The target is ribosome-binding factor A from Alphaproteobacteria.

Target sequence: MVNNFDYKINSKSKNNSTKSQRQLRVGEELRHLISNALLRESFYDQIIENNTITVTEVNVSPDLKNAKVYIMPLGGENKLEVLDSLNKSNGRIKKLISSNINLRQIPKLQFKIDETFEYAKKIENILQKIKK

Starting binder sequence: HEEEEEEEEEEEEKERYIKMLEFLLKEYQEAQKELFEAVKSGSSVVPDDVNKAYRNAFKKLKKALKKLEKFEQ

Here is the predicted structure of the unmutated complex.
Amino acid sequence: MVNNFDYKINSKSKNNSTKSQRQLRVGEELRHLISNALLRESFYDQIIENNTITVTEVNVSPDLKNAKVYIMPLGGENKLEVLDSLNKSNGRIKKLISSNINLRQIPKLQFKIDETFEYAKKIENILQKIKK
Amino acid sequence: HEEEEEEEEEEEEKERYIKMLEFLLKEYQEAQKELFEAVKSGSSVVPDDVNKAYRNAFKKLKKALKKLEKFEQ
Repeated sequence: MVNNFDYKINSKSKNNSTKSQRQLRVGEELRHLISNALLRESFYDQIIENNTITVTEVNVSPDLKNAKVYIMPLGGENKLEVLDSLNKSNGRIKKLISSNINLRQIPKLQFKIDETFEYAKKIENILQKIKK
Repeated sequence: HEEEEEEEEEEEEKERYIKMLEFLLKEYQEAQKELFEAVKSGSSVVPDDVNKAYRNAFKKLKKALKKLEKFEQ
């Protein structure tokens, strides 16, 4: 019955006016292209080949020259090894996606770990401590 | 006594925050489960709507957690 949170976050999920529709479109296109490359192509790298790597978000800079690529290995294991292997394969990934993207310039890719996937355990621990 | 009333108000506010966090955590876990099921189906490309729902649930939970840290002292 009671939603008496005066400080309740009343913000809608909305497109931030600081990102253009082109940034958003390019980011989503890159997410799909990079995901397909990781799934379907050979990298001759056992770390990449033996892990299911999810691309969860791609943030493209306003000038479309840089892209932050957030990834997570399924199950959350080998995160640092996967990140290292992706950075070493950066050039091959750019080459694979360049044949399928309609851009004059492919953004520079910077791979980052998506830390959101294990956040639930952190919150459960905090709730357990607060409830005492 | 005024001290006792302040302690009761703080405890009630903390309880409201805890209930809000539990609700948001459940939404986040449900969105995460849907995302993992999409990935396990053999597609590494997470559907746009599933990924957006997961990200929105995470943002709400993170905001709520930051407000709660005010009560931890």

All structures and outcomes here are computed predictions, judged at the binding interface, and none has been measured.

## Trial 1: E3K, S44L, K67R

In the binder, Glu3 has no lasting target contact, while loop residue Ser44 touches target Leu39 and hydrogen-bonds to the backbone of target Ser35. Lys67, in the binder's second helix, bonds to the backbone of target Tyr7. Do E3K, S44L and K67R tighten or loosen the modelled complex?

Neither, and the starting design remains the current lead. Leu44 rests against target Arg40, while Lys3 and Arg67 find no steady partner. The old hydrogen bonds may be worth little, or the changes may cancel.

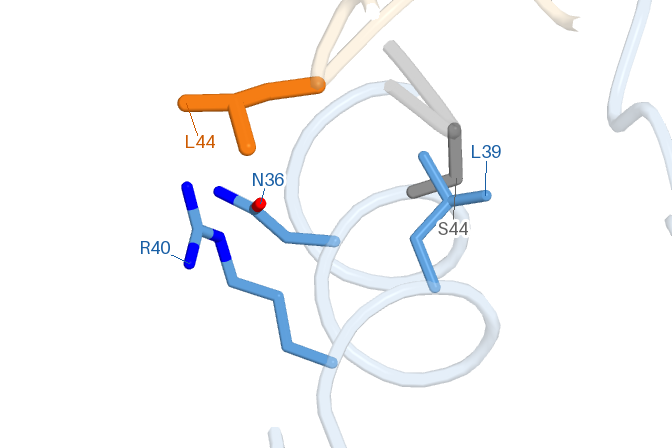
S44L near target Asn36, Leu39 and Arg40, with the old binder laid onto the new pose (old side chain gray, new one orange, target residues blue). Throughout, dashed lines are the polar contacts of just the one model drawn; the text counts only contacts that most of the models share.

## Trial 2: K40A

Lys40, in the binder's first helix, only grazes target Leu74. Is K40A predicted to bind better than the current lead, worse, or the same?

About the same, so it is not kept. Ala40 has no lasting contact, which suggests that the lysine contributes little in this design.

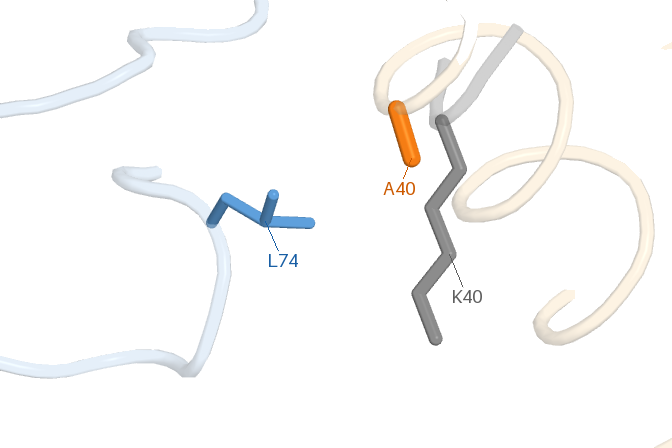
K40A beside target Leu74.

## Trial 3: F36K, L65F, K67R

Binder Phe36 lies against target Phe117, and binder Leu65 against Tyr119, Ile123 and Ile126 along a target helix. Binder Lys67 bonds to the backbone of target Tyr7. Are F36K, L65F and K67R together a predicted improvement?

Yes, a large one, and all three enter the current lead. Lys36 and Phe65 keep their predecessors' partners, while Arg67 loses its bond. A phenyl ring may cover this hydrophobic stretch more fully than leucine, but the contacts show little of that, and no single replacement can take the credit.

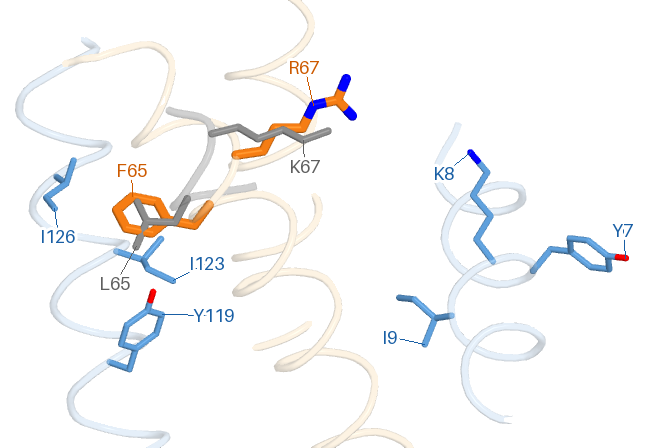
L65F and K67R with target Tyr7, Lys8, Ile9, Tyr119, Ile123 and Ile126.

## Trial 4: L35D, S44L, K62I

Binder Leu35 touches target Met72, binder Ser44 brushes the target around Leu39 and Thr54, and binder Lys62 leans on target Tyr119. What do L35D, S44L and K62I do to predicted binding?

They impair it severely, leaving no reliable placement for the binder. Asp35 is a plausible culprit, since burying a charge against methionine is costly and S44L was tolerated in trial 1, though this is not tested separately.

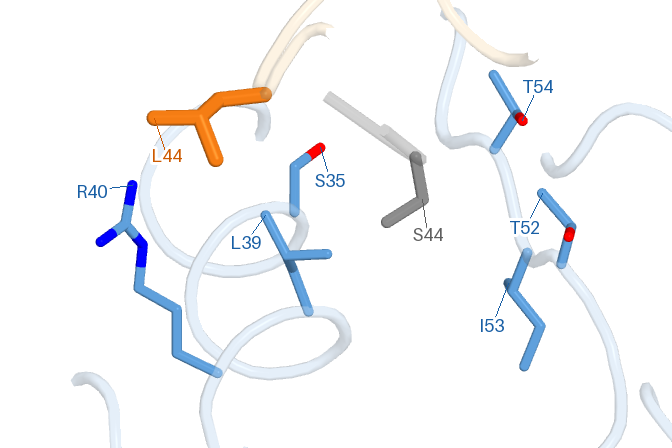
S44L near target Ser35, Leu39, Arg40 and Thr54, with the variant laid onto the earlier pose.

## Trial 5: V46F, K60V, F65Y

The backbone of binder Val46 bonds to target Arg31, binder Lys60 forms a salt bridge with target Asp6, and binder Phe65 covers target Tyr119, Ile123 and Ile126. In the model, do V46F, K60V and F65Y tighten or loosen the complex?

They loosen it greatly, and the binder shifts. Phe46 now presses against target Arg31, Val60 meets target Tyr7, and Tyr65 adds target Lys122. Losing the hydrogen bond and salt bridge may matter, as may putting a hydroxyl near a hydrophobic patch.

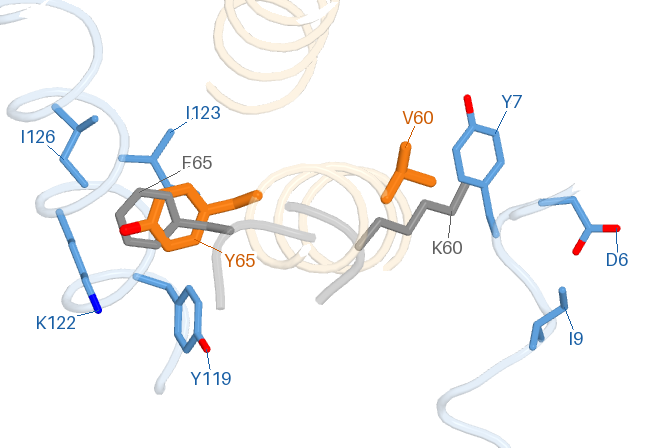
F65Y and K60V with target Asp6, Tyr7, Tyr119, Lys122, Ile123 and Ile126.

## Trial 6: V45H

Val45, in the binder's loop, sits against target Ser35 and Asn36. Is predicted binding with V45H better, worse or the same?

Much the same, and the current lead stands. His45 only skims target His32 and Asn36, and binder Val46 loses its backbone bond to target Arg31. These loop contacts appear to carry little weight.

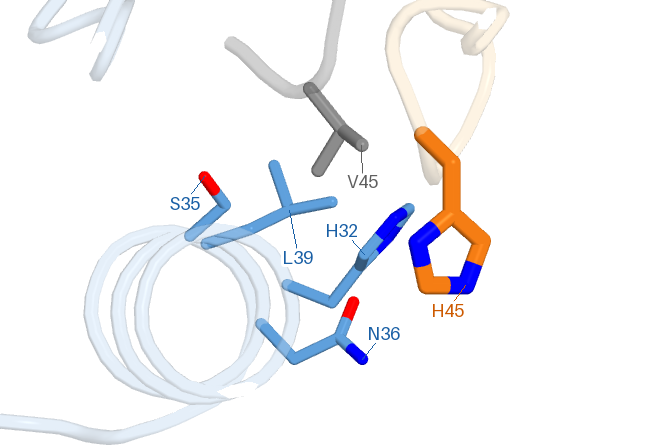
V45H among target His32, Ser35, Asn36 and Leu39.

## Trial 7: Q29F

Gln29, in the binder's first helix, makes only glancing contact with target Glu124. Is Q29F expected to improve on the current lead?

Yes, and it is carried forward. Phe29 lies across target Phe117, Ala120 and Lys121. Nearby, binder Leu25 gains target Ala120 and Ile123, and binder Tyr28 gains a hydrogen bond to target Thr116. The ring probably buries nonpolar surface that glutamine left unused, including the carbon stem of the lysine.

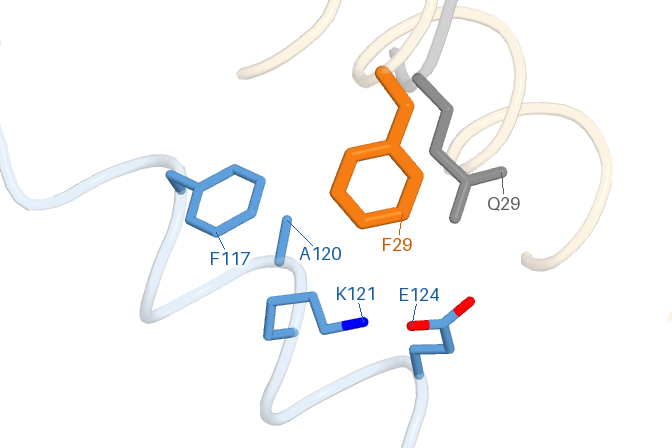
Q29F with target Phe117, Ala120, Lys121 and Glu124.

## Trial 8: F58P

Phe58, in the binder's second helix, rests on target Thr116 and Tyr119. How does F58P affect predicted binding?

It impairs it drastically, and the model cannot settle on a complex. Proline removes the aromatic surface and lacks the backbone NH that a helix needs, so both contact and fold may suffer.

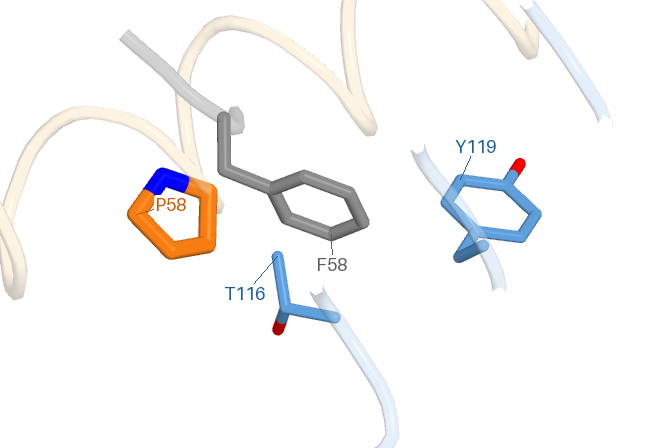
F58P beside target Thr116 and Tyr119.

## Trial 9: F29Q, S44G, D48E

Binder Phe29 covers target Phe117, Ala120 and Lys121, and binder Ser44 touches target Leu39. Binder Asp48 forms a salt bridge with target Arg31 and a hydrogen bond with target His32, close to the like charge of target Glu28. Do F29Q, S44G and D48E make the computed complex tighter or looser?

Looser, so the current lead is retained. Gln29 bonds to target Glu124 but gives up the ring's contacts, and Gly44 hardly reaches the target. Glu48 loses both polar partners and lies against target Glu28. Undoing Q29F could account for the loss, and the longer acid may add to it.

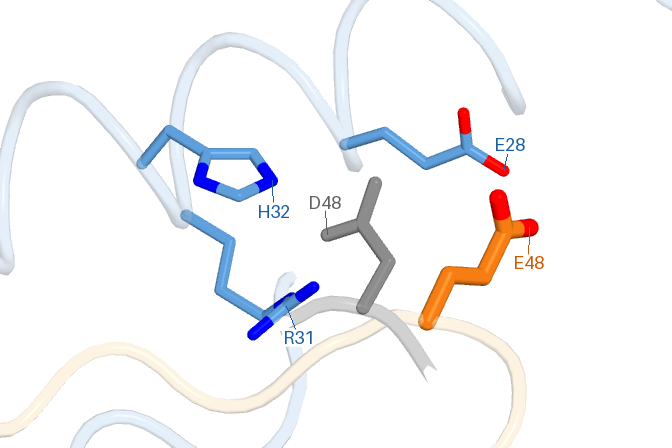
D48E with target Glu28, Arg31 and His32.

## Trial 10: E13K, L21R, Q32M

In the binder's first helix, Glu13 touches target Met1, Leu21 touches target Leu127, and Gln32 touches target Phe117. With E13K, L21R and Q32M, is predicted binding better, worse or the same?

Far worse, with no dependable binding arrangement. Arg21 would put a charge where two leucines met, a likely cost, though the other replacements may contribute.

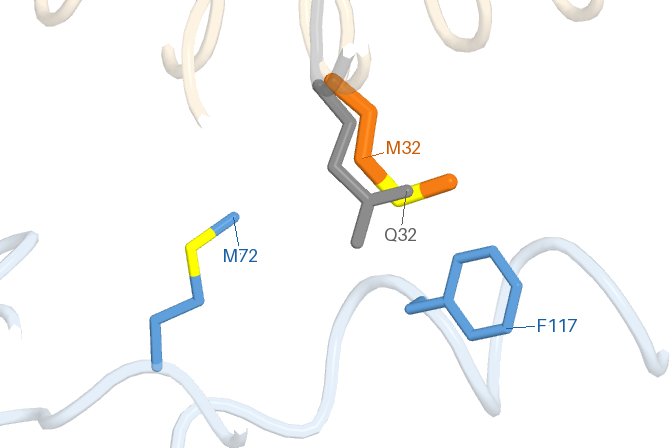
Q32M near target Met72 and Phe117, with the variant laid onto the earlier pose.

## Trial 11: R55N, L61A, K66L

In the binder's second helix, Arg55 forms a salt bridge with target Glu28 and touches target Glu57, near the like charge of target Arg31. Binder Leu61 meets target Ala120 and Ile123, and binder Lys66 grazes target Tyr119. Are R55N, L61A and K66L predicted to be an improvement?

No, they are a long step backward, and the binder's position becomes uncertain. Asparagine cannot supply the salt bridge and alanine probably leaves a hydrophobic gap. Either could be responsible.

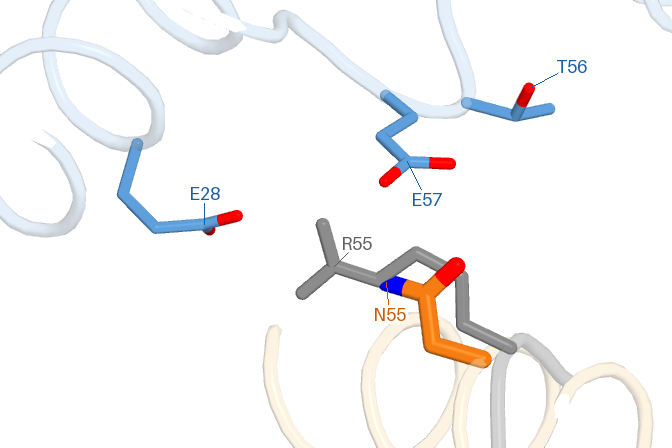
R55N near target Glu28, Thr56 and Glu57, with the variant laid onto the earlier pose.

## Trial 12: L25W

Binder Leu25 nestles against target Ala120, Ile123 and Glu124. What does L25W do to binding in the model?

It impairs it, and the leucine stays. Trp25 keeps target Ile123 and Glu124 and bonds to the backbone of target Ala120. However, binder Tyr28 and Phe29 lose their packing against target Phe117, and Phe29 also leaves target Ala120. The bulky indole seems to cost its neighbours more than its new bond is worth.

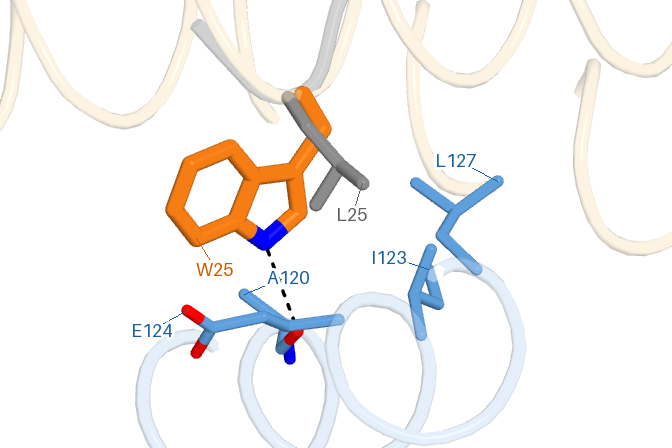
L25W with target Ala120, Ile123, Glu124 and Leu127.

## Trial 13: E13Q, K14L, F65V

Binder Glu13 touches target Met1, binder Lys14 has no regular partner, and binder Phe65 lies on target Ile123 and Ile126. Do E13Q, K14L and F65V tighten or loosen the predicted complex?

They loosen it greatly. Gln13 and Leu14 make no lasting contact, and Val65 touches target Tyr119 and Ile123 but misses Ile126. Binder Tyr54 also loses a hydrogen bond to target Asp114. Valine may be too short here, and it favors helices less, but its effect is not isolated.

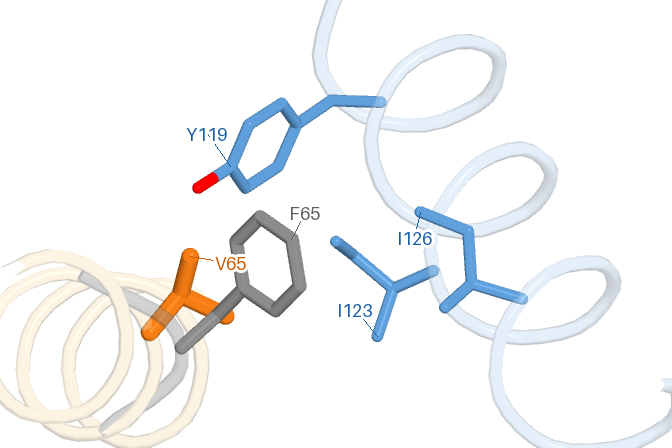
F65V with target Tyr119, Ile123 and Ile126.

## Trial 14: N51W

Binder Asn51 touches target Arg31 and hydrogen-bonds to the backbone of Thr56, in a target strand. Is N51W computed to bind better, worse or the same?

Far worse, and no trustworthy complex emerges. A small polar side chain reaching a strand's backbone probably sits in a tight space, where tryptophan would neither fit nor reproduce the bond.

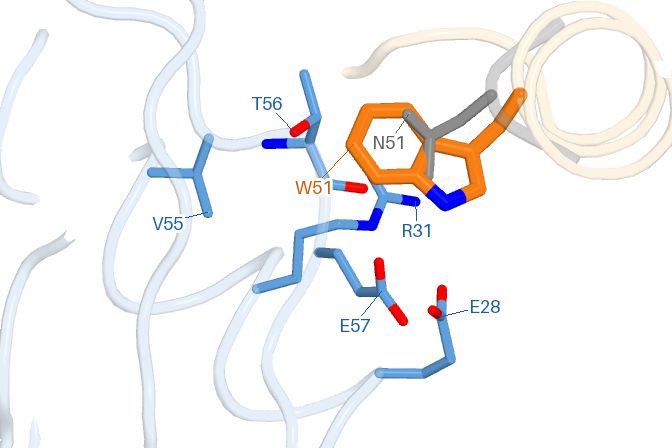
N51W near target Glu28, Arg31 and Thr56, with the variant laid onto the earlier pose.

## Trial 15: V39M

Val39, late in the binder's first helix, touches target Thr54. Is V39M a predicted improvement on the current lead?

Yes, and it is kept. Met39 holds on to target Thr54 and also reaches Thr52, Ile53, Met72 and Leu74. Binder Lys40 now meets target Leu74, and the backbone of binder Ser43 bonds to target Arg40. The long, flexible side chain appears to fill a recess beyond valine's reach.

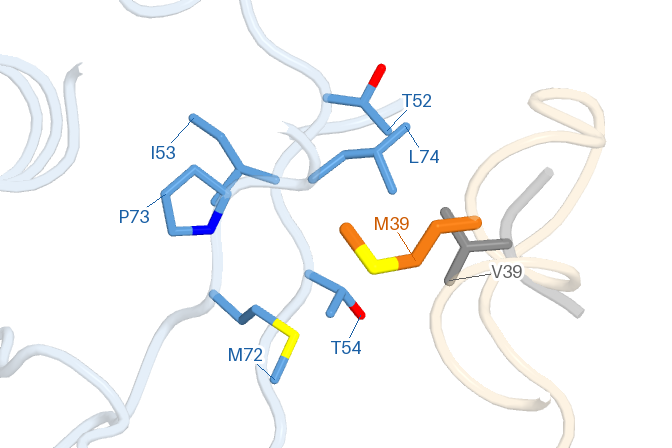
V39M with target Thr52, Ile53, Thr54, Met72, Pro73 and Leu74.

## Trial 16: I18V, G42L, V45I

Binder Ile18 lies against target Ile130 and Lys131. Binder Gly42 skims target Leu39, and binder Val45 touches target Ser35 and Asn36. What happens to predicted binding with I18V, G42L and V45I?

It is badly impaired, and the model cannot place the binder with confidence. The contacts do not reveal why. Two replacements are conservative, so suspicion falls on G42L, since glycine allows backbone turns that leucine resists.

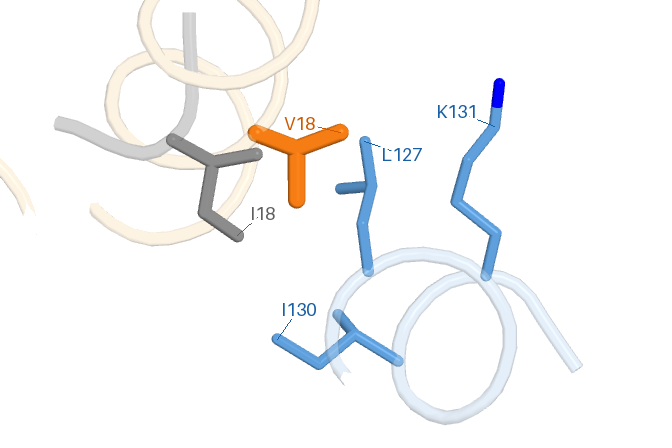
I18V with target Leu127, Ile130 and Lys131.

## Trial 17: F29Y, Q32M, F58Q

Binder Phe29 spans target Phe117, Ala120, Lys121 and Glu124. Binder Gln32 touches target Phe117, and binder Phe58 covers target Thr116 and Tyr119. Do F29Y, Q32M and F58Q tighten or loosen the modelled complex?

They loosen it. Tyr29 bonds to target Glu124 but leaves Lys121, and Met32 keeps target Phe117. Gln58 bonds to target Asp114 and Thr116 but abandons Tyr119, while binder Tyr28 and Tyr54 lose their bonds to target Thr116. The new hydrogen bonds seem not to repay the lost bonds and aromatic packing.

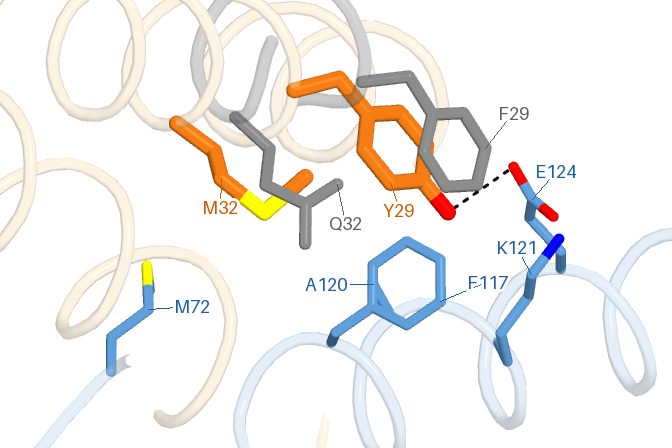
F29Y and Q32M with target Met72, Phe117, Ala120, Lys121 and Glu124.

## Trial 18: L35R

Binder Leu35 sits against Met72 in a target strand. Is L35R predicted to bind better than the current lead, worse, or the same?

Far worse. Arg35 leaves target Met72 and only brushes Thr54 and Thr56, and binder Lys36 and Met39 lose target Leu74 and Thr52, respectively. Together with the aspartate of trial 4, this suggests a hydrophobic site that suits neither charge.

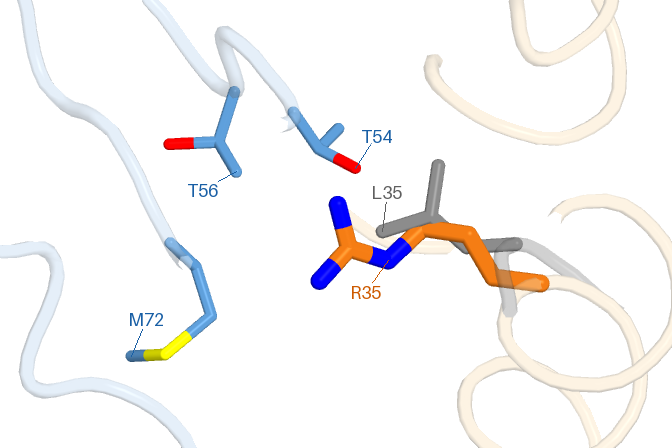
L35R with target Thr54, Thr56 and Met72.

## Trial 19: Y28W, M39Y, L61W

Binder Tyr28 touches target Thr116, Phe117 and Ala120, hydrogen-bonding to Thr116 and the Phe117 backbone. Binder Met39 lies between target Thr52, Ile53, Thr54, Met72 and Leu74, and binder Leu61 meets target Ala120 and Ile123. Are Y28W, M39Y and L61W expected to improve binding?

No, they are a major step backward and yield no credible complex. Each enlarges a residue already in close contact, so crowding is likely, and Trp28 also lacks the tyrosine hydroxyl.

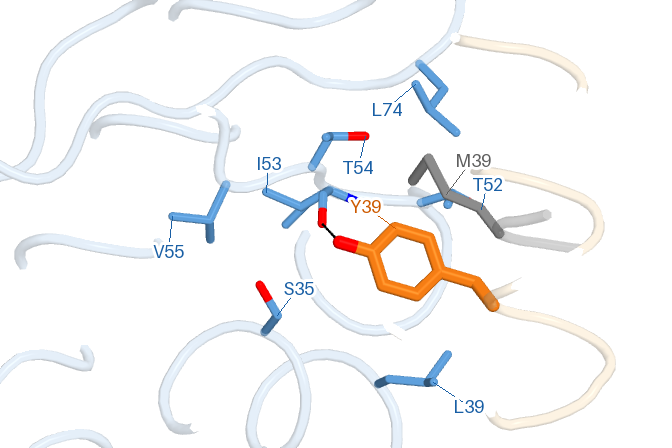
M39Y near target Thr52, Ile53, Thr54 and Leu74, with the variant laid onto the earlier pose.

## What the target wants

The best design is that of trial 15. It carries Q29F, F36K, V39M, L65F and K67R, and is predicted to bind far better than the start.

Final binder sequence: HEEEEEEEEEEEEKERYIKMLEFLLKEYFEAQKELKEAMKSGSSVVPDDVNKAYRNAFKKLKKAFKRLEKFEQ

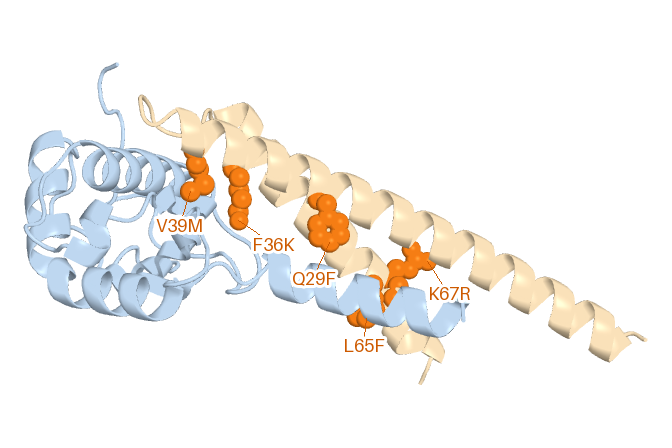
The final complex, with the target pale blue, the binder pale orange, and side chains that differ from the start as orange spheres.

The predictions favor close, mostly hydrophobic cover of the target helix from Thr116 to Lys131. Binder Ile18, Leu21, Leu25 and Leu61 supply aliphatic side chains, and Tyr28, Phe29, Phe58 and Phe65 supply rings. Phenylalanine at 29 is supported by a single replacement, while the case for it at 65 rests on combined ones.

At the target's strands, the predictions favor leucine at binder position 35, against target Met72, and a long, flexible methionine at 39. They also favor keeping the binder's polar anchors: small Asn51 at the backbone of target Thr56 and, less directly tested, Asp48 with target Arg31 and His32, Tyr54 with target Asp114 and Thr116, and Arg55 with target Glu28. Binder positions 40 and 45 tolerated the replacements tried singly, without gain.

The predictions argue against charge at binder position 35 and probably 21, tryptophan at 25 or 51, and proline at 58. Bulk helps in the model where it reaches unused surface, and tends to hurt where the fit is already close.